Interviewer: The target is the mobilisation protein MobC from Lachnospiraceae.

Target sequence: MQNRTNRISVRLSDDELERMRAKMEEAGITNMSKYMRKMILDGYCVRVDTKDLREMVYLIRMCSNNLNQYAKKANGLGVICVPDIKDLQRRFEDIWKGMRAILKKFASIK

Starting minibinder sequence: SSIEDEIKKILLYKRAQKRQIEALYIMDRLRDEAKGGSEESKKKLEKGNEIDDEIIELIDQINNSDSVEEKEETAEKLDEKIEELKKL

Structure prediction before any mutation:
Amino acid sequence: MQNRTNRISVRLSDDELERMRAKMEEAGITNMSKYMRKMILDGYCVRVDTKDLREMVYLIRMCSNNLNQYAKKANGLGVICVPDIKDLQRRFEDIWKGMRAILKKFASIK
Amino acid sequence: SSIEDEIKKILLYKRAQKRQIEALYIMDRLRDEAKGGSEESKKKLEKGNEIDDEIIELIDQINNSDSVEEKEETAEKLDEKIEELKKL
């Protein structure tokens, strides 16, 4: 039998503790140490590389700059091209879709 | 900057994109109405151009400012200018 001789501690706010207790009940686990070991050993952690996130921010900023430059041209020419505007909107949405999975995982871990 | 700050920047750029597209369509309508030649429609277009120039400058400030707080303050001004433009 392996003895458990190592101890760690973590502080939780009242809200965090209540949320953890609700998750334990949902899982049918009443032993807090058992639940914590299961999550530590069998759970997974989402790693968000801050470099990748900054790159996505840069791309979105460039899209915003391009749309603003388009608006400047539209004022000078007195005309817009709706297909071009929709293409830019689609590019923004594609970036957002790629980001959404990361943001959802990050929010669940925070 | 923190991960939360980067997420806030993404949301601010999306907010600015939405507002700029609204302005593009409103200005297109004002230009089309001014082709009818009425003095009222020409005055609306002139006022719209003034507001739209401010909108373009506010979005430039959002895109190039260094802090999330500055971007947020500028985005509030942008929202106000869009509402002014919508009233024309």
């Amino acid at each position: 039998m392996q003895n458990r001789t190592n101890r760690i501690s973590v502080r939780l706010s009242d809200d965090e503790l209540e949320r953890m207790r609700a998750k334990m009940e949902e899982a049918g686990i009443t032993n807090m140490s058992k639940y914590m070991r299961k999550m530590i050993l069998d759970g997974y952690c989402v790693r968000v590389d801050t470099k990748d996130l900054r790159e996505m921010v840069y791309l979105i900023r460039m899209c915003s700059n391009n749309l603003n430059q388009y608006a400047k041209k539209a004022n000078g020419l007195g005309v817009i091209c709706v297909p071009d505007i929709k293409d830019l909107q689609r590019r923004f949405e594609d970036i957002w879709k790629g980001m959404r999975a990361i943001l959802k995982k990050f929010a669940s871990i925070k | 900057s923190s991960i939360e700050d980067e997420i806030k920047k993404i949301l601010l750029y999306k907010r600015a994109q939405k507002r700029q597209i609204e302005a593009l369509y409103i200005m297109d309508r004002l230009r089309d109405e001014a082709k009818g030649g009425s003095e009222e429609s020409k005055k609306k277009l002139e006022k719209g151009n003034e507001i739209d120039d401010e909108i373009i400058e506010l979005i430039d400030q959002i895109n190039n400012s260094d802090s999330v707080e500055e971007k947020e303050e500028t985005a509030e001004k942008l929202d106000e200018k869009i509402e002014e433009l919508k009233k024309l």

Designer: All structures and binding outcomes here are computed predictions, not measurements.

Interviewer: What do Glu4Tyr and Lys14Pro do to the binder?

Designer: The ranking stays about level, so neither is kept. Position 4 hardly reaches the target with either side chain. Pro14 retains lysine's contact with target Trp96 and adds Ile60 and Met99, though proline generally strains a helix.

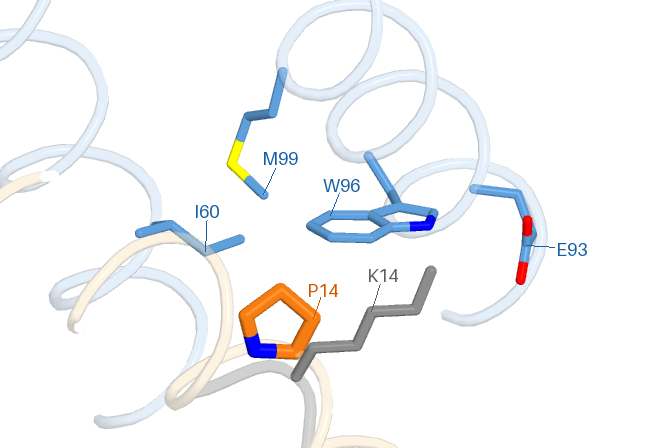
Lys14Pro near target Ile60, Trp96 and Met99, with the old side chain gray, the new one orange and target residues blue. Here and below, any dashes link polar atoms that lie close in one sampled model; the discussion ignores those that don't recur across predictions.

Interviewer: And Ile7Met with Tyr25Arg?

Designer: This mutant ranks lower. Met7 trades target Phe106 for Ala107. Arg25 leaves target Ile80 and hydrogen-bonds to Gln89, but sits near the target's Lys86, where repulsion between positive charges may cost it.

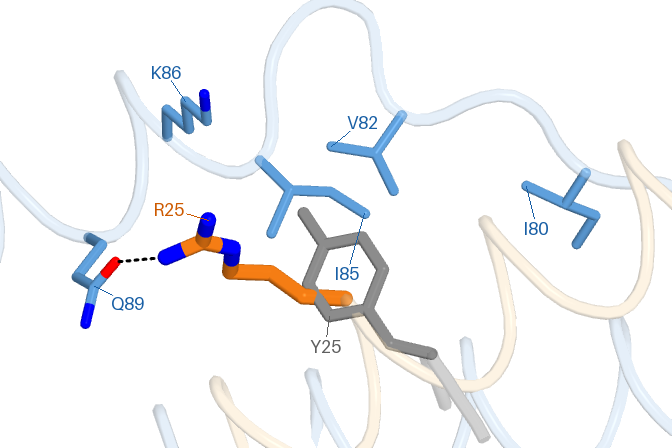
Tyr25Arg near target Ile80, Ile85, Lys86 and Gln89.

Interviewer: What about Arg31Trp and Asp52Asn?

Designer: The predicted effect is positive, making this the current lead. Arg31, in the binder's first helix, hydrogen-bonds to target Asn75 and touches Gly78. Trp31 gives up that bond but spreads across Ala74, Asn75 and the Gly78, Val79 and Ile80 loop, a largely nonpolar patch that plausibly suits a broad ring. In the binder's second helix, Asn52 preserves the bond to Asn75, and Asp53 adds one. The two changes cannot be credited separately.

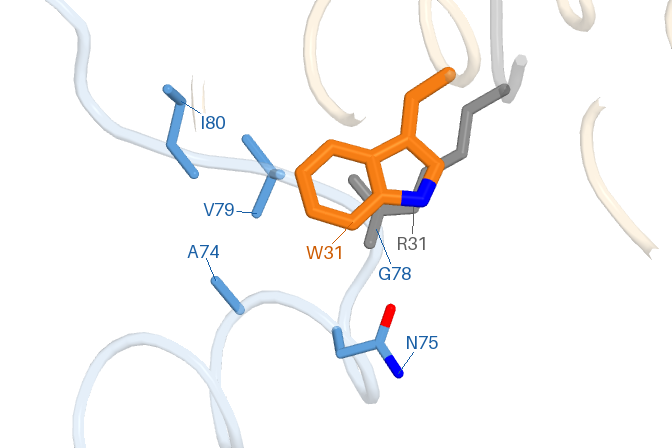
Arg31Trp against target Ala74, Asn75, Gly78, Val79 and Ile80.

Interviewer: How do Tyr25Ile and Ile59Leu compare?

Designer: They rank far lower. In the current lead, Tyr25 rests against target Ile85 and hydrogen-bonds to Gln89, while the shorter isoleucine only grazes them. Leu59 still meets target Asn68, but binder Gln20 loses Asn68 and Ala71. Either disturbance could matter.

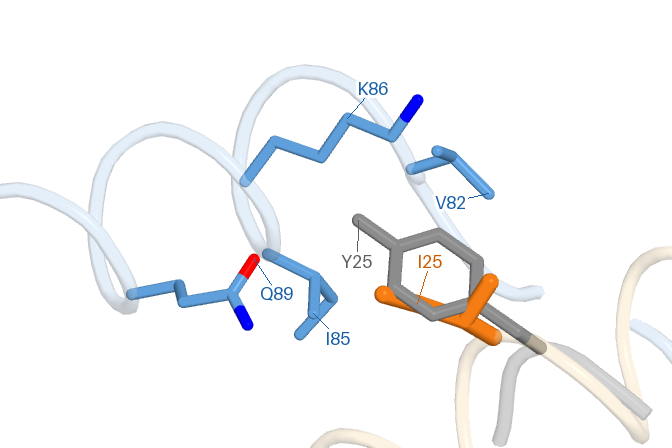
Tyr25Ile near target Val82, Ile85, Lys86 and Gln89.

Interviewer: Suppose we take Gln17Asn and Trp31Met.

Designer: The prediction is essentially unchanged, and the current lead stays. Asn17 swaps a hydrogen bond to target Trp96 for bonds to the backbone of Ile60 and Ser64. Met31 still covers the target loop but loses Ala74 and Asn75. A gain might be masking a loss.

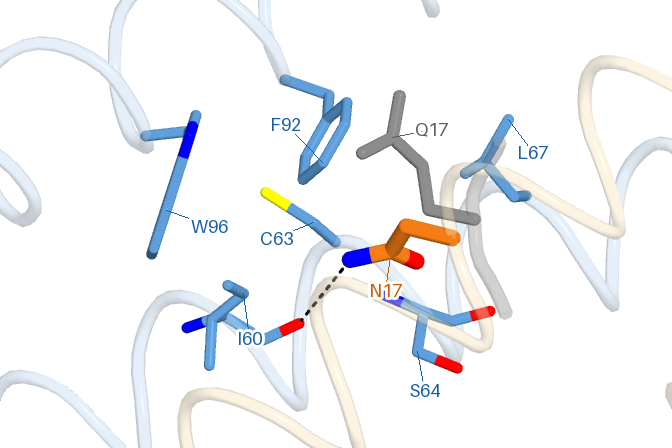
Gln17Asn among target Ile60, Ser64, Leu67, Phe92 and Trp96.

Interviewer: What happens with Asp53Phe and Ile56Lys?

Designer: They are computed to be strongly unfavorable. No reliable bound arrangement emerges, so the new contacts are unknown. The changes remove Asp53's hydrogen-bonding group beside target Asn75 and put a positive charge where Ile56 lies against target Ala71 and Lys72. Either might disrupt the second helix's fit.

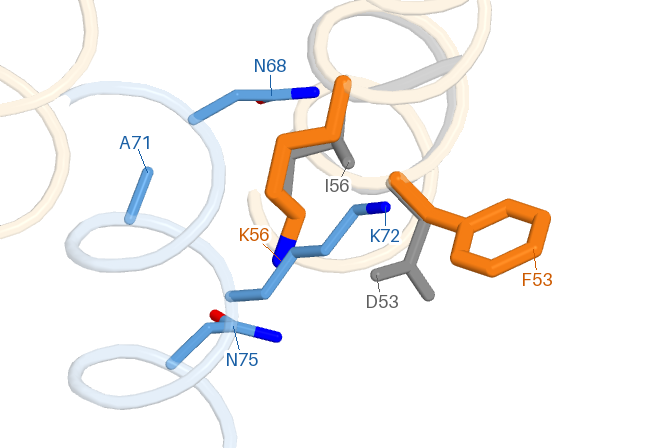
Ile56Lys and Asp53Phe near target Asn68, Ala71, Lys72 and Asn75.

Interviewer: And Leu11Tyr with Gln17Met?

Designer: This mutant is predicted to bind more tightly and becomes the current lead. Leu11 only brushes target Leu103, whereas Tyr11 lies against both Leu103 and Trp96. Met17 forfeits the hydrogen bond to Trp96, keeps Leu67 and Phe92, and adds Ile60, Cys63 and Ser64. Both changes plausibly bury more of this greasy face, although binder Gln20 loses its bonds to target Asn68.

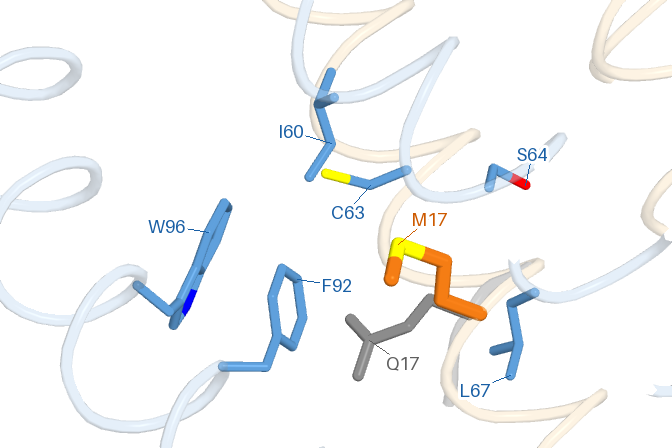
Gln17Met among target Ile60, Cys63, Ser64, Leu67, Phe92 and Trp96.

Interviewer: What follows from Asp28Asn and Asp60Gly?

Designer: The predicted effect is neutral, and both are left behind. Asn28 touches target Ile80 just as aspartate does, and binder position 60 scarcely reaches target Asn68 either way. Neither charge appears essential.

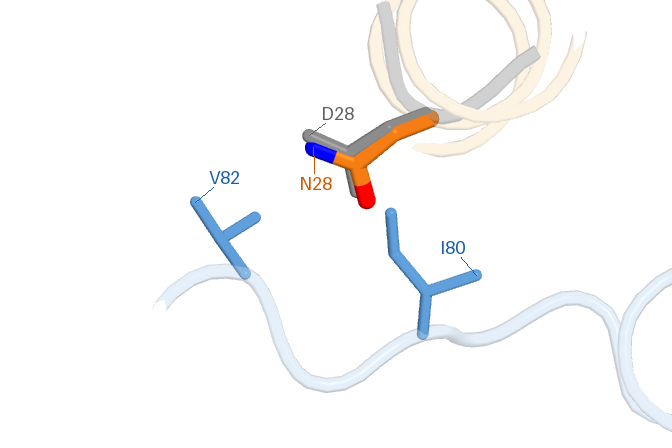
Asp28Asn beside target Ile80 and Val82.

Interviewer: How about Ile3Lys, Ile10Val and Ile21Gln?

Designer: Together they rank lower. Lys3 keeps target Phe106 but loses Thr50 and Leu53, and Val10 no longer reaches Met56. Gln21 stays against target Leu67 and gains a hydrogen bond to Gln89. Polar groups on nonpolar surface may be the cost, but no change is isolated.

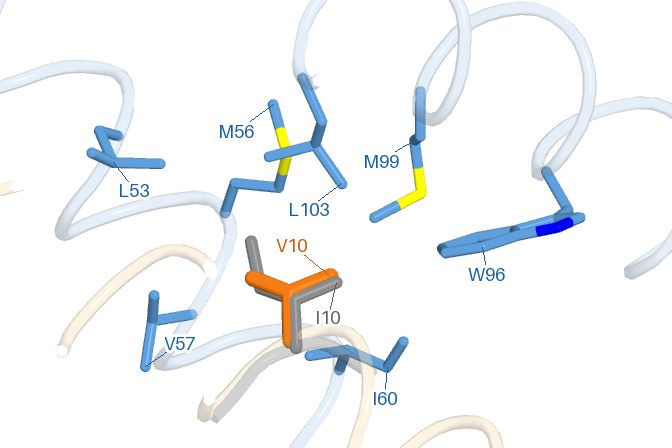
Ile10Val among target Met56, Val57, Ile60, Trp96 and Leu103.

Interviewer: What of Glu6Val and Ile10Ala?

Designer: They make little predicted difference and are not kept. Val6 adds target Arg54 to Leu53 and Val57. Ala10 retains only Val57, giving up Met56, Ile60, Trp96 and Leu103. The contacts do not explain why so much loss is tolerated.

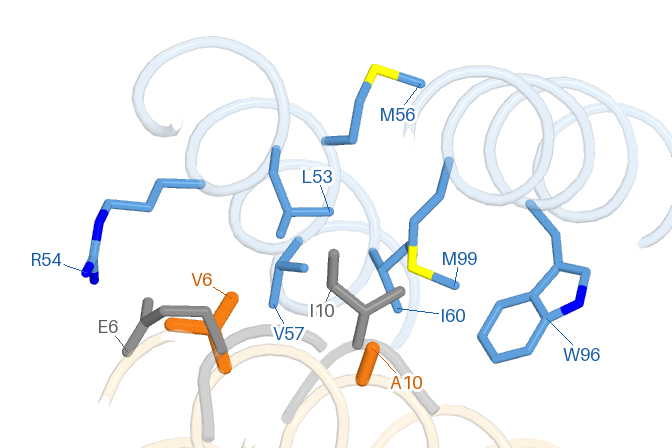
Ile10Ala and Glu6Val near target Leu53, Arg54, Val57, Ile60 and Trp96.

Interviewer: Take Ile7Met, Lys14Val and Gln20Phe.

Designer: The predicted effect is sharply negative, with no trustworthy placement of the binder. In the current lead, Ile7 meets target Leu53 and Phe106, Lys14 lies along Phe92 and Trp96, and Gln20 touches Leu67 and Ala71. Which replacement upsets this is unclear.

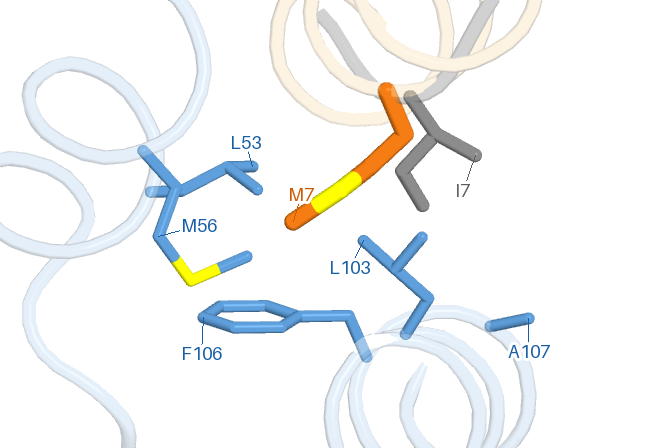
Ile7Met, laid onto the earlier design's pose, near target Leu53, Leu103, Phe106 and Ala107.

Interviewer: And Ile21Gln paired with Asn63Glu?

Designer: That mutant is predicted to bind much more weakly. Gln21 again bonds to target Gln89. Glu63 touches target Arg61 and Asn65, but loses asparagine's hydrogen bonds to Ser64 and Asn65. An amide can both donate and accept such bonds, while a carboxylate only accepts, which may contribute.

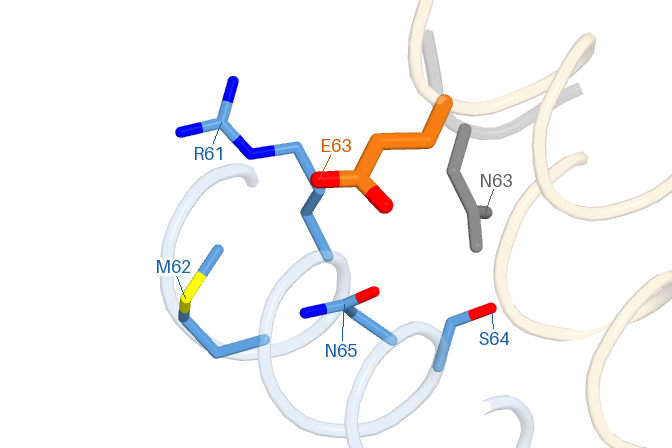
Asn63Glu near target Arg61, Ser64 and Asn65.

Interviewer: What do Met17Gln, Trp31Tyr and Ile59Val give?

Designer: A lower ranking. Gln17 regains its bond to target Trp96 but loses Ile60 and Cys63. Tyr31 bonds to target Asn75 but releases Ala74 and Val79, while Val59 still touches Asn68. Here, hydrogen bonds seem not to repay the lost nonpolar contact.

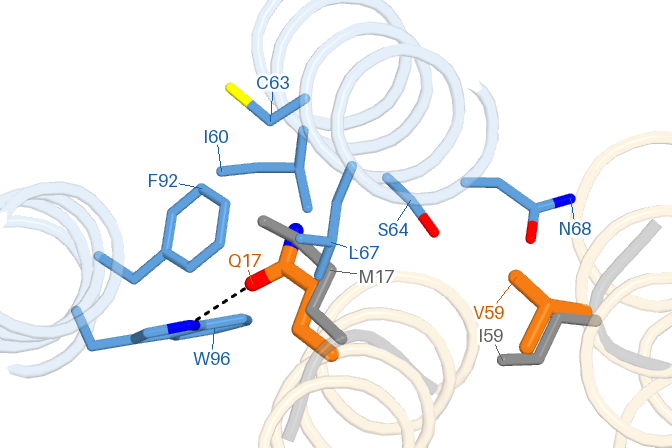
Met17Gln and Ile59Val near target Ile60, Cys63, Leu67, Asn68, Phe92 and Trp96.

Interviewer: And Trp31Tyr alongside Tyr13Asp?

Designer: This pair is computed to be very unfavorable. Tyr31 again covers less than tryptophan. Tyr13 spans target Ile60 and Arg61, whereas Asp13 touches only Ile60, probably placing its charge against a nonpolar side chain. A new salt bridge from binder Asp66 to Arg61 does not rescue it, and binder Lys71 brings a like charge near that arginine.

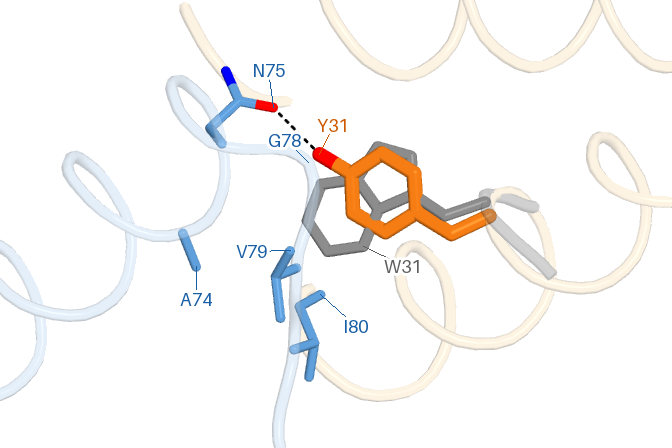
Trp31Tyr against target Ala74, Asn75, Gly78, Val79 and Ile80.

Interviewer: How do Glu6Asp, Ile21Phe and Tyr25Phe fare?

Designer: They rank higher, and all three enter the current lead. Asp6 keeps target Leu53 and Val57. Phe21 holds Leu67 and Gln89 and extends to Ile85 and Leu88. Phe25 drops the hydrogen bond to Gln89 and lies against Ile85 and Lys86. Fuller aromatic coverage is a plausible reason, though the changes are not separated.

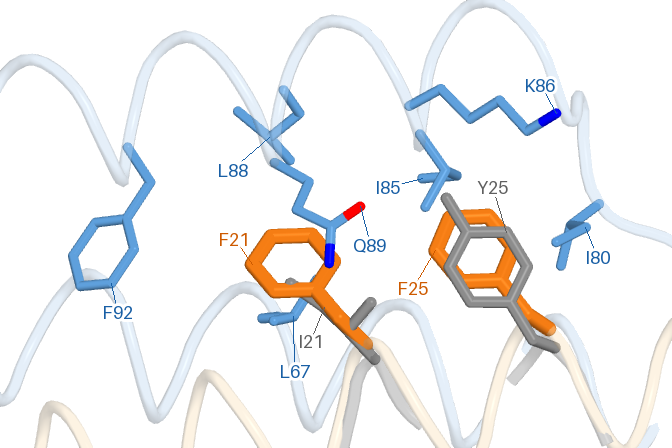
Ile21Phe and Tyr25Phe near target Leu67, Ile85, Lys86, Leu88 and Gln89.

Interviewer: What about Tyr13Asn and Asp28Gly?

Designer: Predicted binding is far weaker. Asn13, like aspartate, loses target Arg61, suggesting that the ring's reach matters even when no charge is introduced. Gly28 all but lets go of target Ile80, as does binder Leu24, and glycine may also loosen the helix.

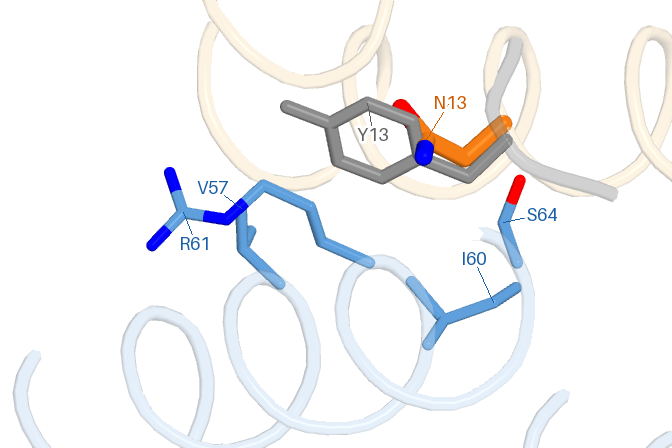
Tyr13Asn near target Val57, Ile60, Arg61 and Ser64.

Interviewer: Which design comes out best overall?

Designer: The one carrying Glu6Asp, Leu11Tyr, Gln17Met, Ile21Phe, Tyr25Phe, Arg31Trp and Asp52Asn. It ranks far above the start, with a confidently predicted interface.

Final sequence: SSIEDDIKKIYLYKRAMKRQFEALFIMDRLWDEAKGGSEESKKKLEKGNEINDEIIELIDQINNSDSVEEKEETAEKLDEKIEELKKL

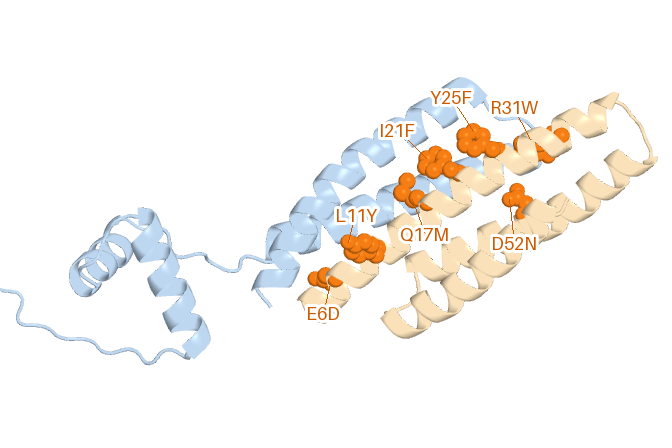
The final complex, with the target pale blue, the binder pale orange and side chains that differ from the start as orange spheres.

Interviewer: So what does this target want from a binder?

Designer: The predictions favor large nonpolar side chains along the first helix: Tyr11 against target Trp96 and Leu103, Tyr13 across Ile60 and Arg61, Met17 by Leu67 and Phe92, Phe21 and Phe25 around Ile85, and Trp31 over the Gly78 to Ile80 loop. Binder Ile3 and Ile7 cover the Leu53 end, while position 10 can tolerate alanine, at least alongside Val6.

On the second helix, they favor keeping Ile56 against target Ala71 and Lys72, with polar partners around it: Asn52 and Asp53 for target Asn75, and Asn63 for Ser64 and Asn65.

They disfavor mutants with small polar residues at binder position 13, glutamine at 21, arginine or isoleucine at 25, tyrosine at 31, lysine at 56 or glutamate at 63. Each of these comes with other changes, so the individual preferences remain inferences.